# Reshaping a nanobody against a response regulator domain

Our starting design is a 118-residue nanobody that sits against a helix and neighboring loops of its target, a response regulatory domain-containing protein from Desulfovibrionaceae. Nothing here has been made or tested: every structure and every effect on binding is computed.

The target: MDILIVTSRPEHWAPVLPVMEGRGASVRQAGSLEQGMELVRQQAPALAVLDLGLEPEELRKAVIDILMVNAMIHTAAVSPMTAAEFHDKMEGLGMLMSLPVDFSVQDVEKMMTALEGLAG

The starting nanobody: QVQLQESGGGLVQAGGSLRLSCAASAALSRNNIMGWYRQAPGKERAAAAAALSTGLTNAADSVKGRFTISRDNAKNTVYLQMNSLKPEDTAVYYCAARDLTPSNRPYWGQGTQVTVSS

This is the structural model for those sequences.
């Protein structure tokens, strides 16, 4: 399962990469939205995770841009918003979930489980 | 549950036009996306065009200006108008759809062959 992580802080992802890979993920990383979109166009991932500190309107645009390249891509985002606030602000985009800024291994495992549930 | 049925494929000479249609067997969620994907011989399936239920559309750079996607939400149908066809456009064209509220697995059509002769 191909997962793209678009992050300005790759060191925060390093501890969870083995967990994701152990669950069958093939992980690519991008350091900017521009680089992330290029990788999306080259090969559509099953999931794109956005960890760039984007404001809600910027995040909505980024998710729409991804869907317009390939609607089959699922999306998730790292966000300081509460789950309720995230749901309200990001409504209608089909996003899988949000992750807290200081996400744990357990948060990433929940994300993987949710993604796997869409595979069946 | 939702089934997608493509129609409109066939054989056409280079420079010609075709119009593909894809009807969904049931209404999709209020927020959804429908699109066209194509797979040329020996290549991977690639997105050609997409239309959000809100009316926003996009086409891949390789077909931009020649292909136009549109949709009729009342009929649960999406269309692909293909103009100025080239032999490189020869592929199986698939309709696909995805509910976004809540998010779900995509629905795929069976595909329709488009063949562009030189």
């Amino acid at each position: 399962m191909d997962i793209l992580i678009v992050t300005s802080r790759p060191e925060h992802w390093a501890p969870v990469l083995p967990v994701m890979e152990g669950r069958g993920a093939s992980v690519r990383q991008a350091g900017s939205l521009e680089q992330g979109m290029e990788l999306v166009r080259q090969q559509a991932p099953a999931l794109a995770v956005l960890d760039l500190g984007l404001e809600p309107e910027e995040l909505r645009k980024a998710v729409i841009d991804i869907l317009m390249v390939n609607a089959m891509i699922h999306t998730a985002a790292v966000s300081p918003m509460t789950a309720a606030e995230f749901h309200d602000k990001m409504e209608g985009l089909g996003m899988l979930m949000s992750l807290p800024v200081d996400f744990s291994v357990q948060d990433v495992e929940k994300m993987m489980t949710a993604l796997e549930g869409l595979a069946g | 549950q939702v089934q997608l049925q493509e129609s409109g494929g066939g054989l056409v000479q280079a420079g010609g036009s075709l119009r593909l249609s894809c009807a969904a067997s049931a209404a999709l969620s209020r927020n959804n996306i429908m699109g066209w994907y194509r797979q040329a011989p020996g290549k991977e399936r690639a997105a050609a065009a997409a239309a959000l239920s809100t009316g926003l559309t996009n086409a891949a750079d390789s077909v931009k200006g020649r292909f136009t996607i549109s949709r009729d939400n009342a009929k649960n149908t999406v269309y692909l108008q293909m103009n100025s066809l080239k032999p490189e456009d020869t592929a199986v064209y698939y309709c696909a759809a995805r509910d976004l509220t809540p998010s779900n697995r995509p629905y795929w059509g069976q595909g329709t062959q488009v063949t562009v002769s030189s």

Numbering is sequential along each chain and follows no antibody scheme.

In CDR1, N31 rests on target G92, and I33 on target L67 and A71. CDR2 gathers A50, L52, L56 and N58 around the target's helical M68. Framework Y37 and W108 join P106 against target M72. In CDR3, R98 hydrogen-bonds to target H74 and the backbone of A71, I73 and G94, while L100 and S103 also engage G94.

Each trial changes the best design so far, which we call the parent.

## Trial 1: A96I and R105W

With A96I and R105W in CDR3, predicted binding is much weaker. Both residues go from grazing the target to lying against it, I96 on M72 and W105 on L118. But binder Y37 shifts from target M72 to N70, and R98 loses its bond to target G94. The added bulk may displace existing contacts.

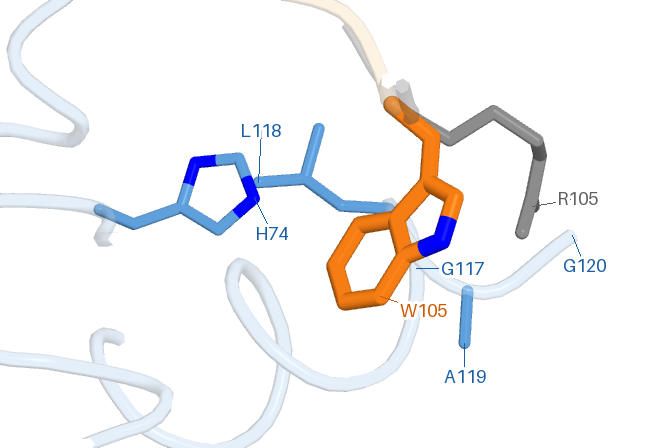
R105W near target H74 and L118, with the old side chain gray, the new one orange and target residues blue. Only one of the repeated predictions is pictured each time, with dashes for its possible hydrogen bonds; only those that persist from model to model count as bonds in the text.

## Trial 2: R98N, N104T and P106D

R98N, N104T and P106D together make a far poorer predicted binder, with no reliable placement on the target. Asparagine lacks the reach of R98, and aspartate puts a charge where proline met the target's nonpolar M72. Either could matter, as could the change at the peripheral N104.

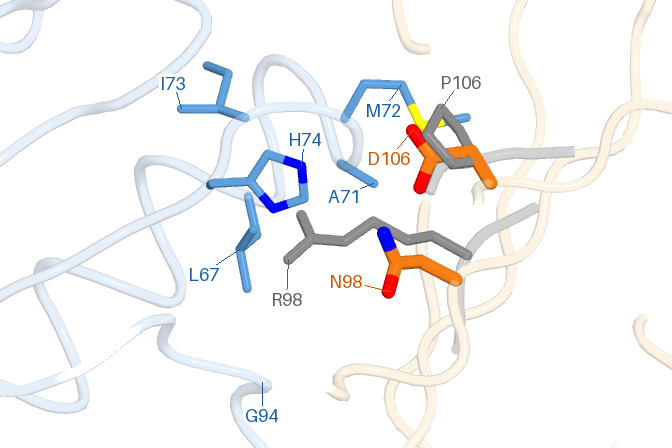
R98N and P106D with target A71, M72, I73, H74 and G94.

## Trial 3: N31L

N31L, in CDR1, is predicted to be very harmful. Leucine still meets target G92, but over in CDR2, A50 loses contact with target M68 and N58 loses its bond to that residue's backbone. Perhaps the bulkier side chain tilts the nanobody.

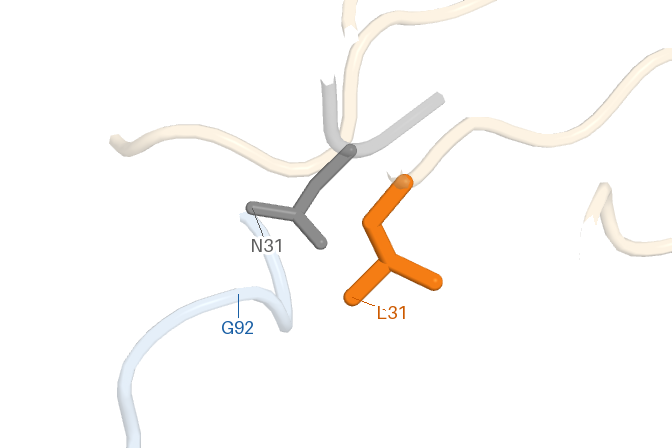
N31L beside target G92.

## Trial 4: L52M

L52M, in CDR2, is predicted to boost binding. Methionine lies against target M68 as leucine did, although binder A50 loses that contact. The contacts offer no clear explanation, but a flexible, unbranched side chain may fit the helix more comfortably. This becomes the parent.

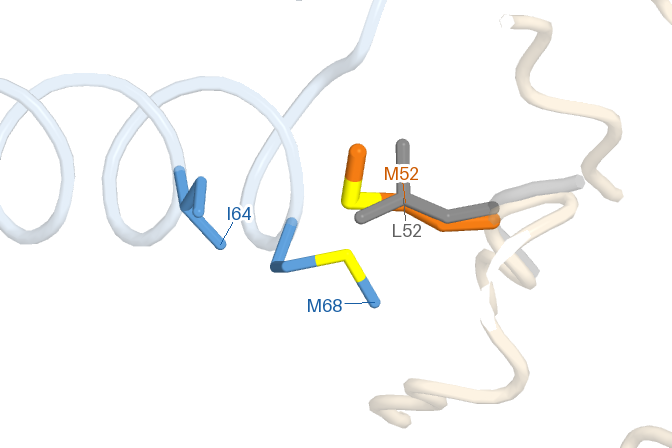
L52M with target I64 and M68.

## Trial 5: N31P

N31P is predicted to be neutral. Proline keeps the contact with target G92, binder A50 returns to M68, and Y37 trades M72 for N70. Given the leucine result, this position may prefer compact residues. We keep the parent.

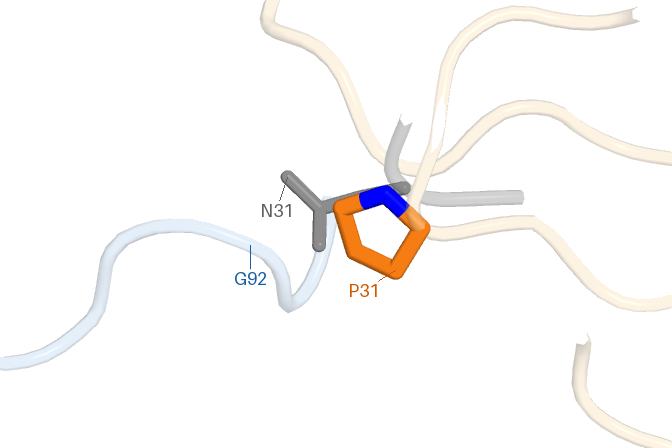
N31P beside target G92.

## Trial 6: L100A and S103A

L100A with S103A is predicted to diminish binding sharply, and the complex can no longer be modelled with confidence. L100 covered target L67, L93 and G94, and S103 hydrogen-bonded to the G94 backbone. Alanines remove both the nonpolar bulk and the hydroxyl, so we cannot separate their effects.

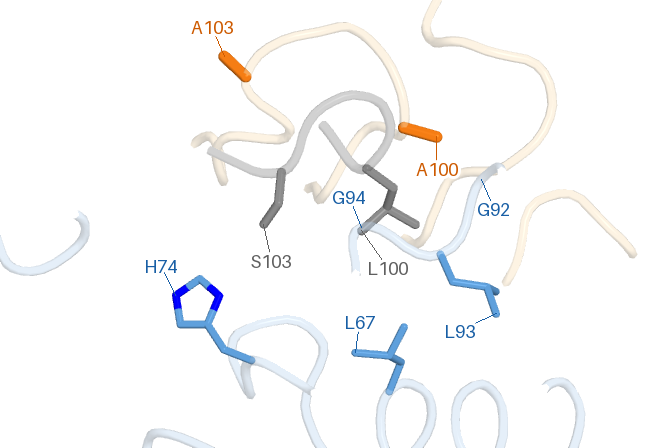
L100A and S103A with target L67, L93 and G94.

## Trial 7: S103D and P106S

With S103D and P106S, predicted binding is stronger. Position 103 lets go of target G94, and L100 loses its backbone bond there, while S106 stays against M72. Binder R98 settles onto target A71, A50 regains M68, and Y37 moves from M72 to N70.

CDR3 may be rearranging, since N104 now bonds to the G94 backbone. The contact made by S103 appears replaceable, which casts suspicion on L100A in the previous trial. Both substitutions carry forward.

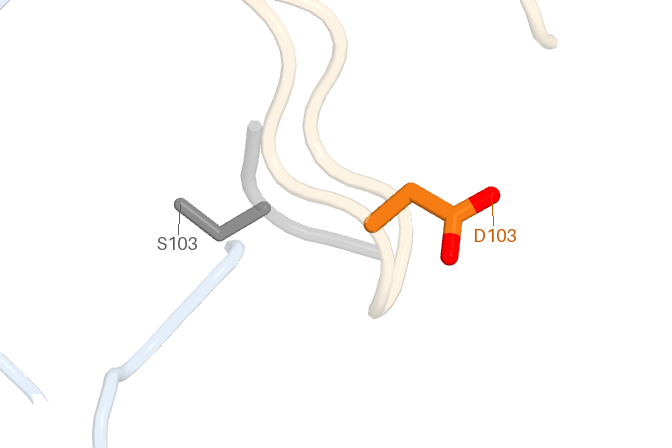
S103D, with the old binder laid onto the new pose and no target residue close enough to draw.

## Trial 8: L56V and Y107N

L56V and Y107N are predicted to be strongly deleterious. These positions only brush target M68 and M72, before and after. Yet binder N58 and N104 lose their bonds to the backbone of target M68 and G94, suggesting that residues at the rim help position their neighbors.

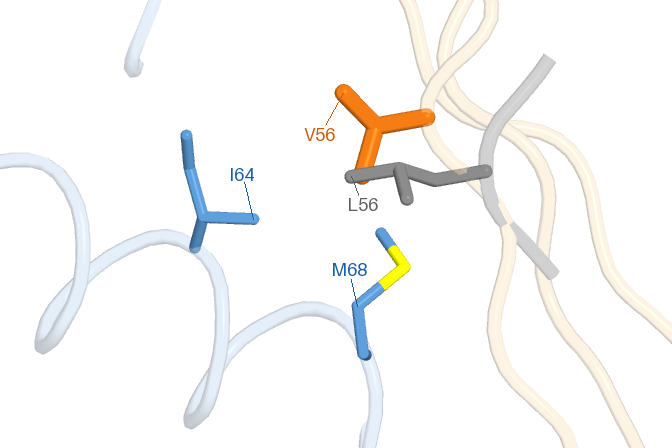
L56V near target I64 and M68.

## Trial 9: T57I, R98S and Y107F

T57I, R98S and Y107F give a much poorer predicted binder, whose position is left uncertain. T57 and Y107 had only glancing contacts. The likeliest cause is R98S, since a short serine cannot span target A71, I73, H74 and G94.

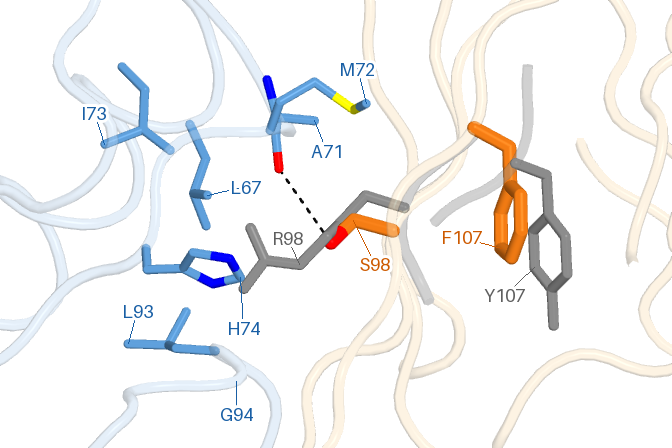
R98S and Y107F with target A71, M72, I73, H74 and G94.

## Trial 10: N58L, R98Y and N104L

Predicted binding falls steeply with N58L, R98Y and N104L, and no dependable pose emerges. All three original side chains bonded to the target backbone: N58 at M68, R98 at A71, I73 and G94, and N104 at G94. Leucine side chains cannot hydrogen-bond, and tyrosine offers only a hydroxyl.

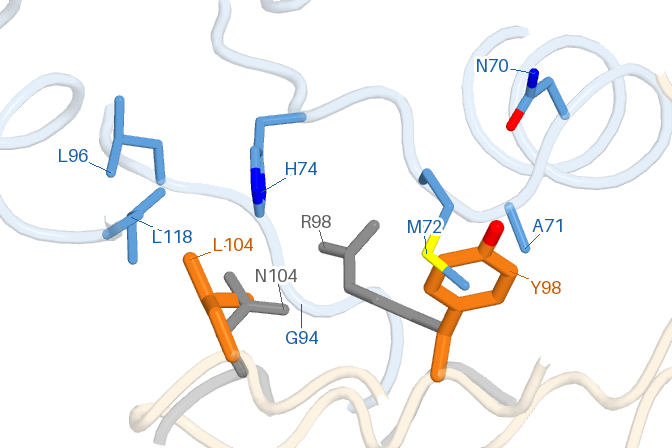
R98Y and N104L near target A71, H74 and G94, with the variant laid onto the earlier design's pose.

## Trial 11: T57R, N104Y and Y107L

The combination of T57R, N104Y and Y107L is predicted to be very harmful. R57 remains marginal at target M68, and L107 drifts from M72. Y104 reaches target M95 and L118, exchanging the backbone bond at G94 for one at M95. Meanwhile binder L100 leaves target L67, so the new reach may come at the center's expense.

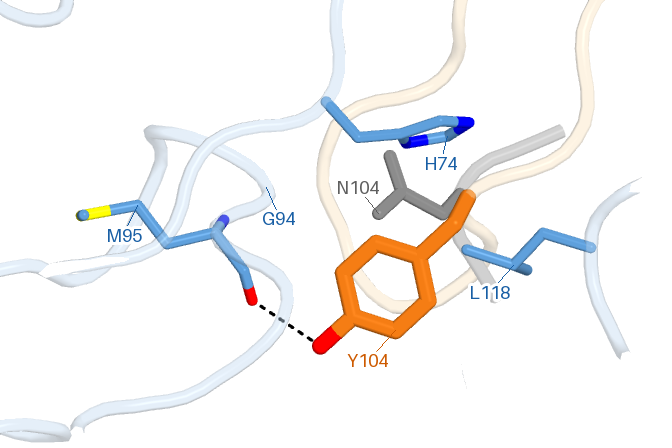
N104Y with target H74, G94, M95 and L118.

## Trial 12: A97V and R98S

A97V with R98S is predicted to diminish binding greatly. V97 loses alanine's faint contact with target M72. S98 keeps a bond to the A71 backbone but gives up I73, H74 and G94, and binder L100 slips off target L67. A new bond from N104 to target H74 apparently cannot compensate.

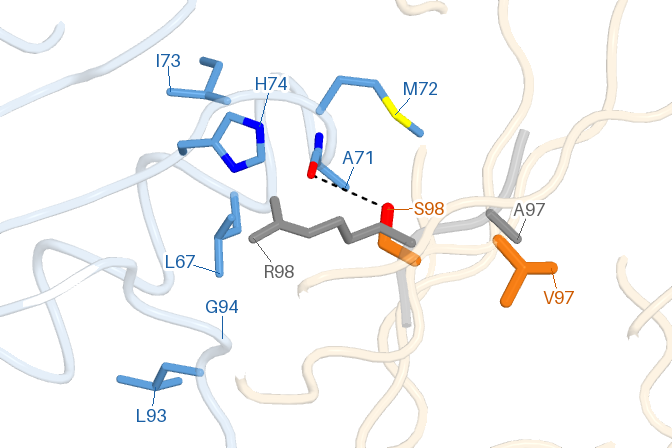
R98S and A97V with target A71, M72, I73, H74 and G94.

## Trial 13: N31P, S53D and D99E

N31P, S53D and D99E yield a better predicted binder. Position 31 still meets target G92, while 53 and 99 make no lasting target contact in either form. Elsewhere, binder I33 gains target M68, R98 gains M72, and L100 recovers its backbone bond with G94, though M52 leaves I64.

Proline alone was neutral in an earlier parent, and the benefit here may be indirect, through loop shape or charge. All three carry forward.

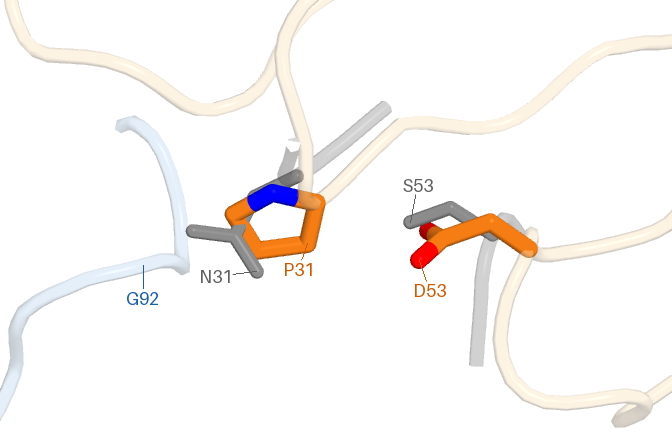
N31P and S53D, with target G92.

## Trial 14: A51W, L56Y and R98M

A51W, L56Y and R98M are predicted to be highly deleterious, leaving no trustworthy model of the complex. The aromatic rings may crowd CDR2 around target M68. Methionine keeps much of arginine's length but cannot donate its hydrogen bonds to the target backbone.

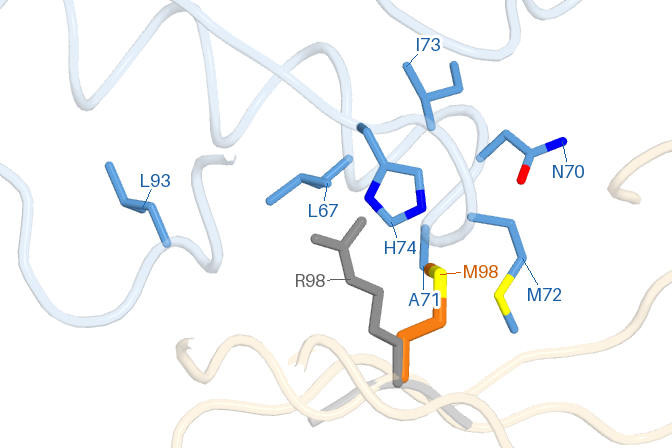
R98M near target A71, M72 and I73, with the variant laid onto the earlier design's pose.

## Trial 15: L56V, R98N and L100I

For L56V, R98N and L100I, predicted binding is far weaker and the pose unresolved. These substitutions shorten the side chain against target M68, remove the arginine, and move the branch point of the residue against target L67 and L93. Any of them could contribute.

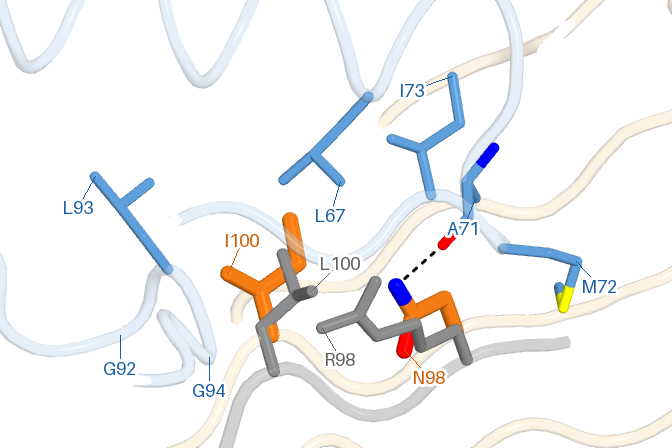
R98N and L100I with target L67, A71, I73, L93 and G94.

## Trial 16: T57D and L100V

T57D and L100V produce a much poorer predicted binder. Position 57 still only skims target M68. V100 retains target L67 and L93 and picks up G92, but loses G94 and its backbone bond. Binder P31 also leaves G92, and Y37 loses a bond to N70. Valine may seat the loop differently, though the new charge could also contribute.

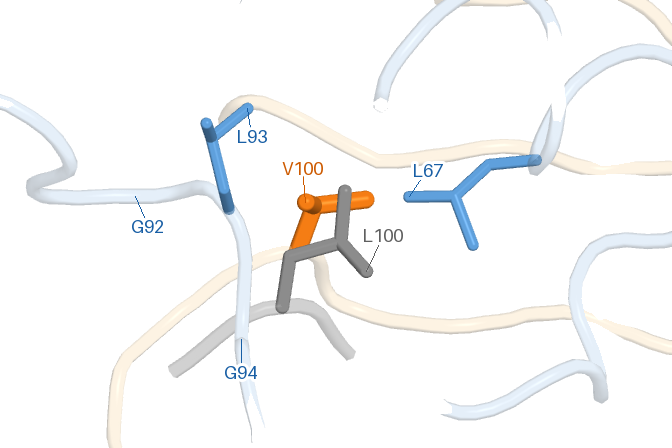
L100V with target L67, G92, L93 and G94.

## What this target asks of a binder

The best design comes from trial 13 and carries N31P, L52M, S53D, D99E, S103D and P106S. It is a far better predicted binder than the start, with a confidently modelled interface.

Its sequence: QVQLQESGGGLVQAGGSLRLSCAASAALSRPNIMGWYRQAPGKERAAAAAAMDTGLTNAADSVKGRFTISRDNAKNTVYLQMNSLKPEDTAVYYCAARELTPDNRSYWGQGTQVTVSS

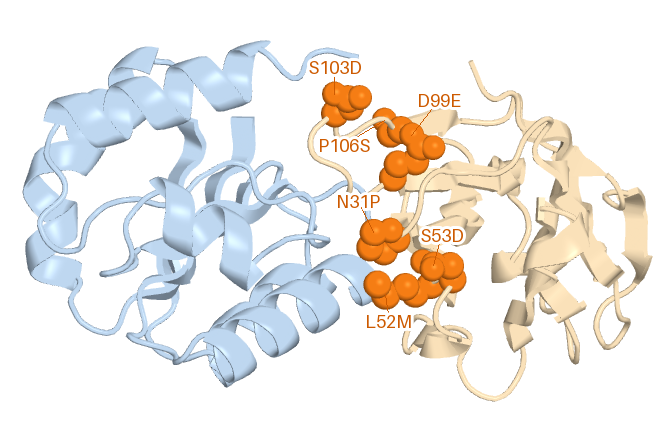
The final complex, with the target pale blue, the binder pale orange and side chains that differ from the start as orange spheres.

The predictions favor hydrogen-bond donors aimed at the target's exposed backbone: R98 at A71, I73 and G94, N58 at M68, N104 at G94, and Y37 at A71. They also favor nonpolar cover, with L100 on target L67 and L93, and I33, A50, M52 and L56 around M68. Binder W108 and a small residue at 106 flank target M72, while a compact residue at 31 suits G92.

Avoid replacing R98 or L100. Every variant that does so has much weaker predicted binding, although neither is ever changed alone. Avoid leucine at 31, and be wary of added bulk at the rim or changes at 56, 57 and 107. Acidic residues appear acceptable at 53, 99 and 103, where they make no lasting contact with the target.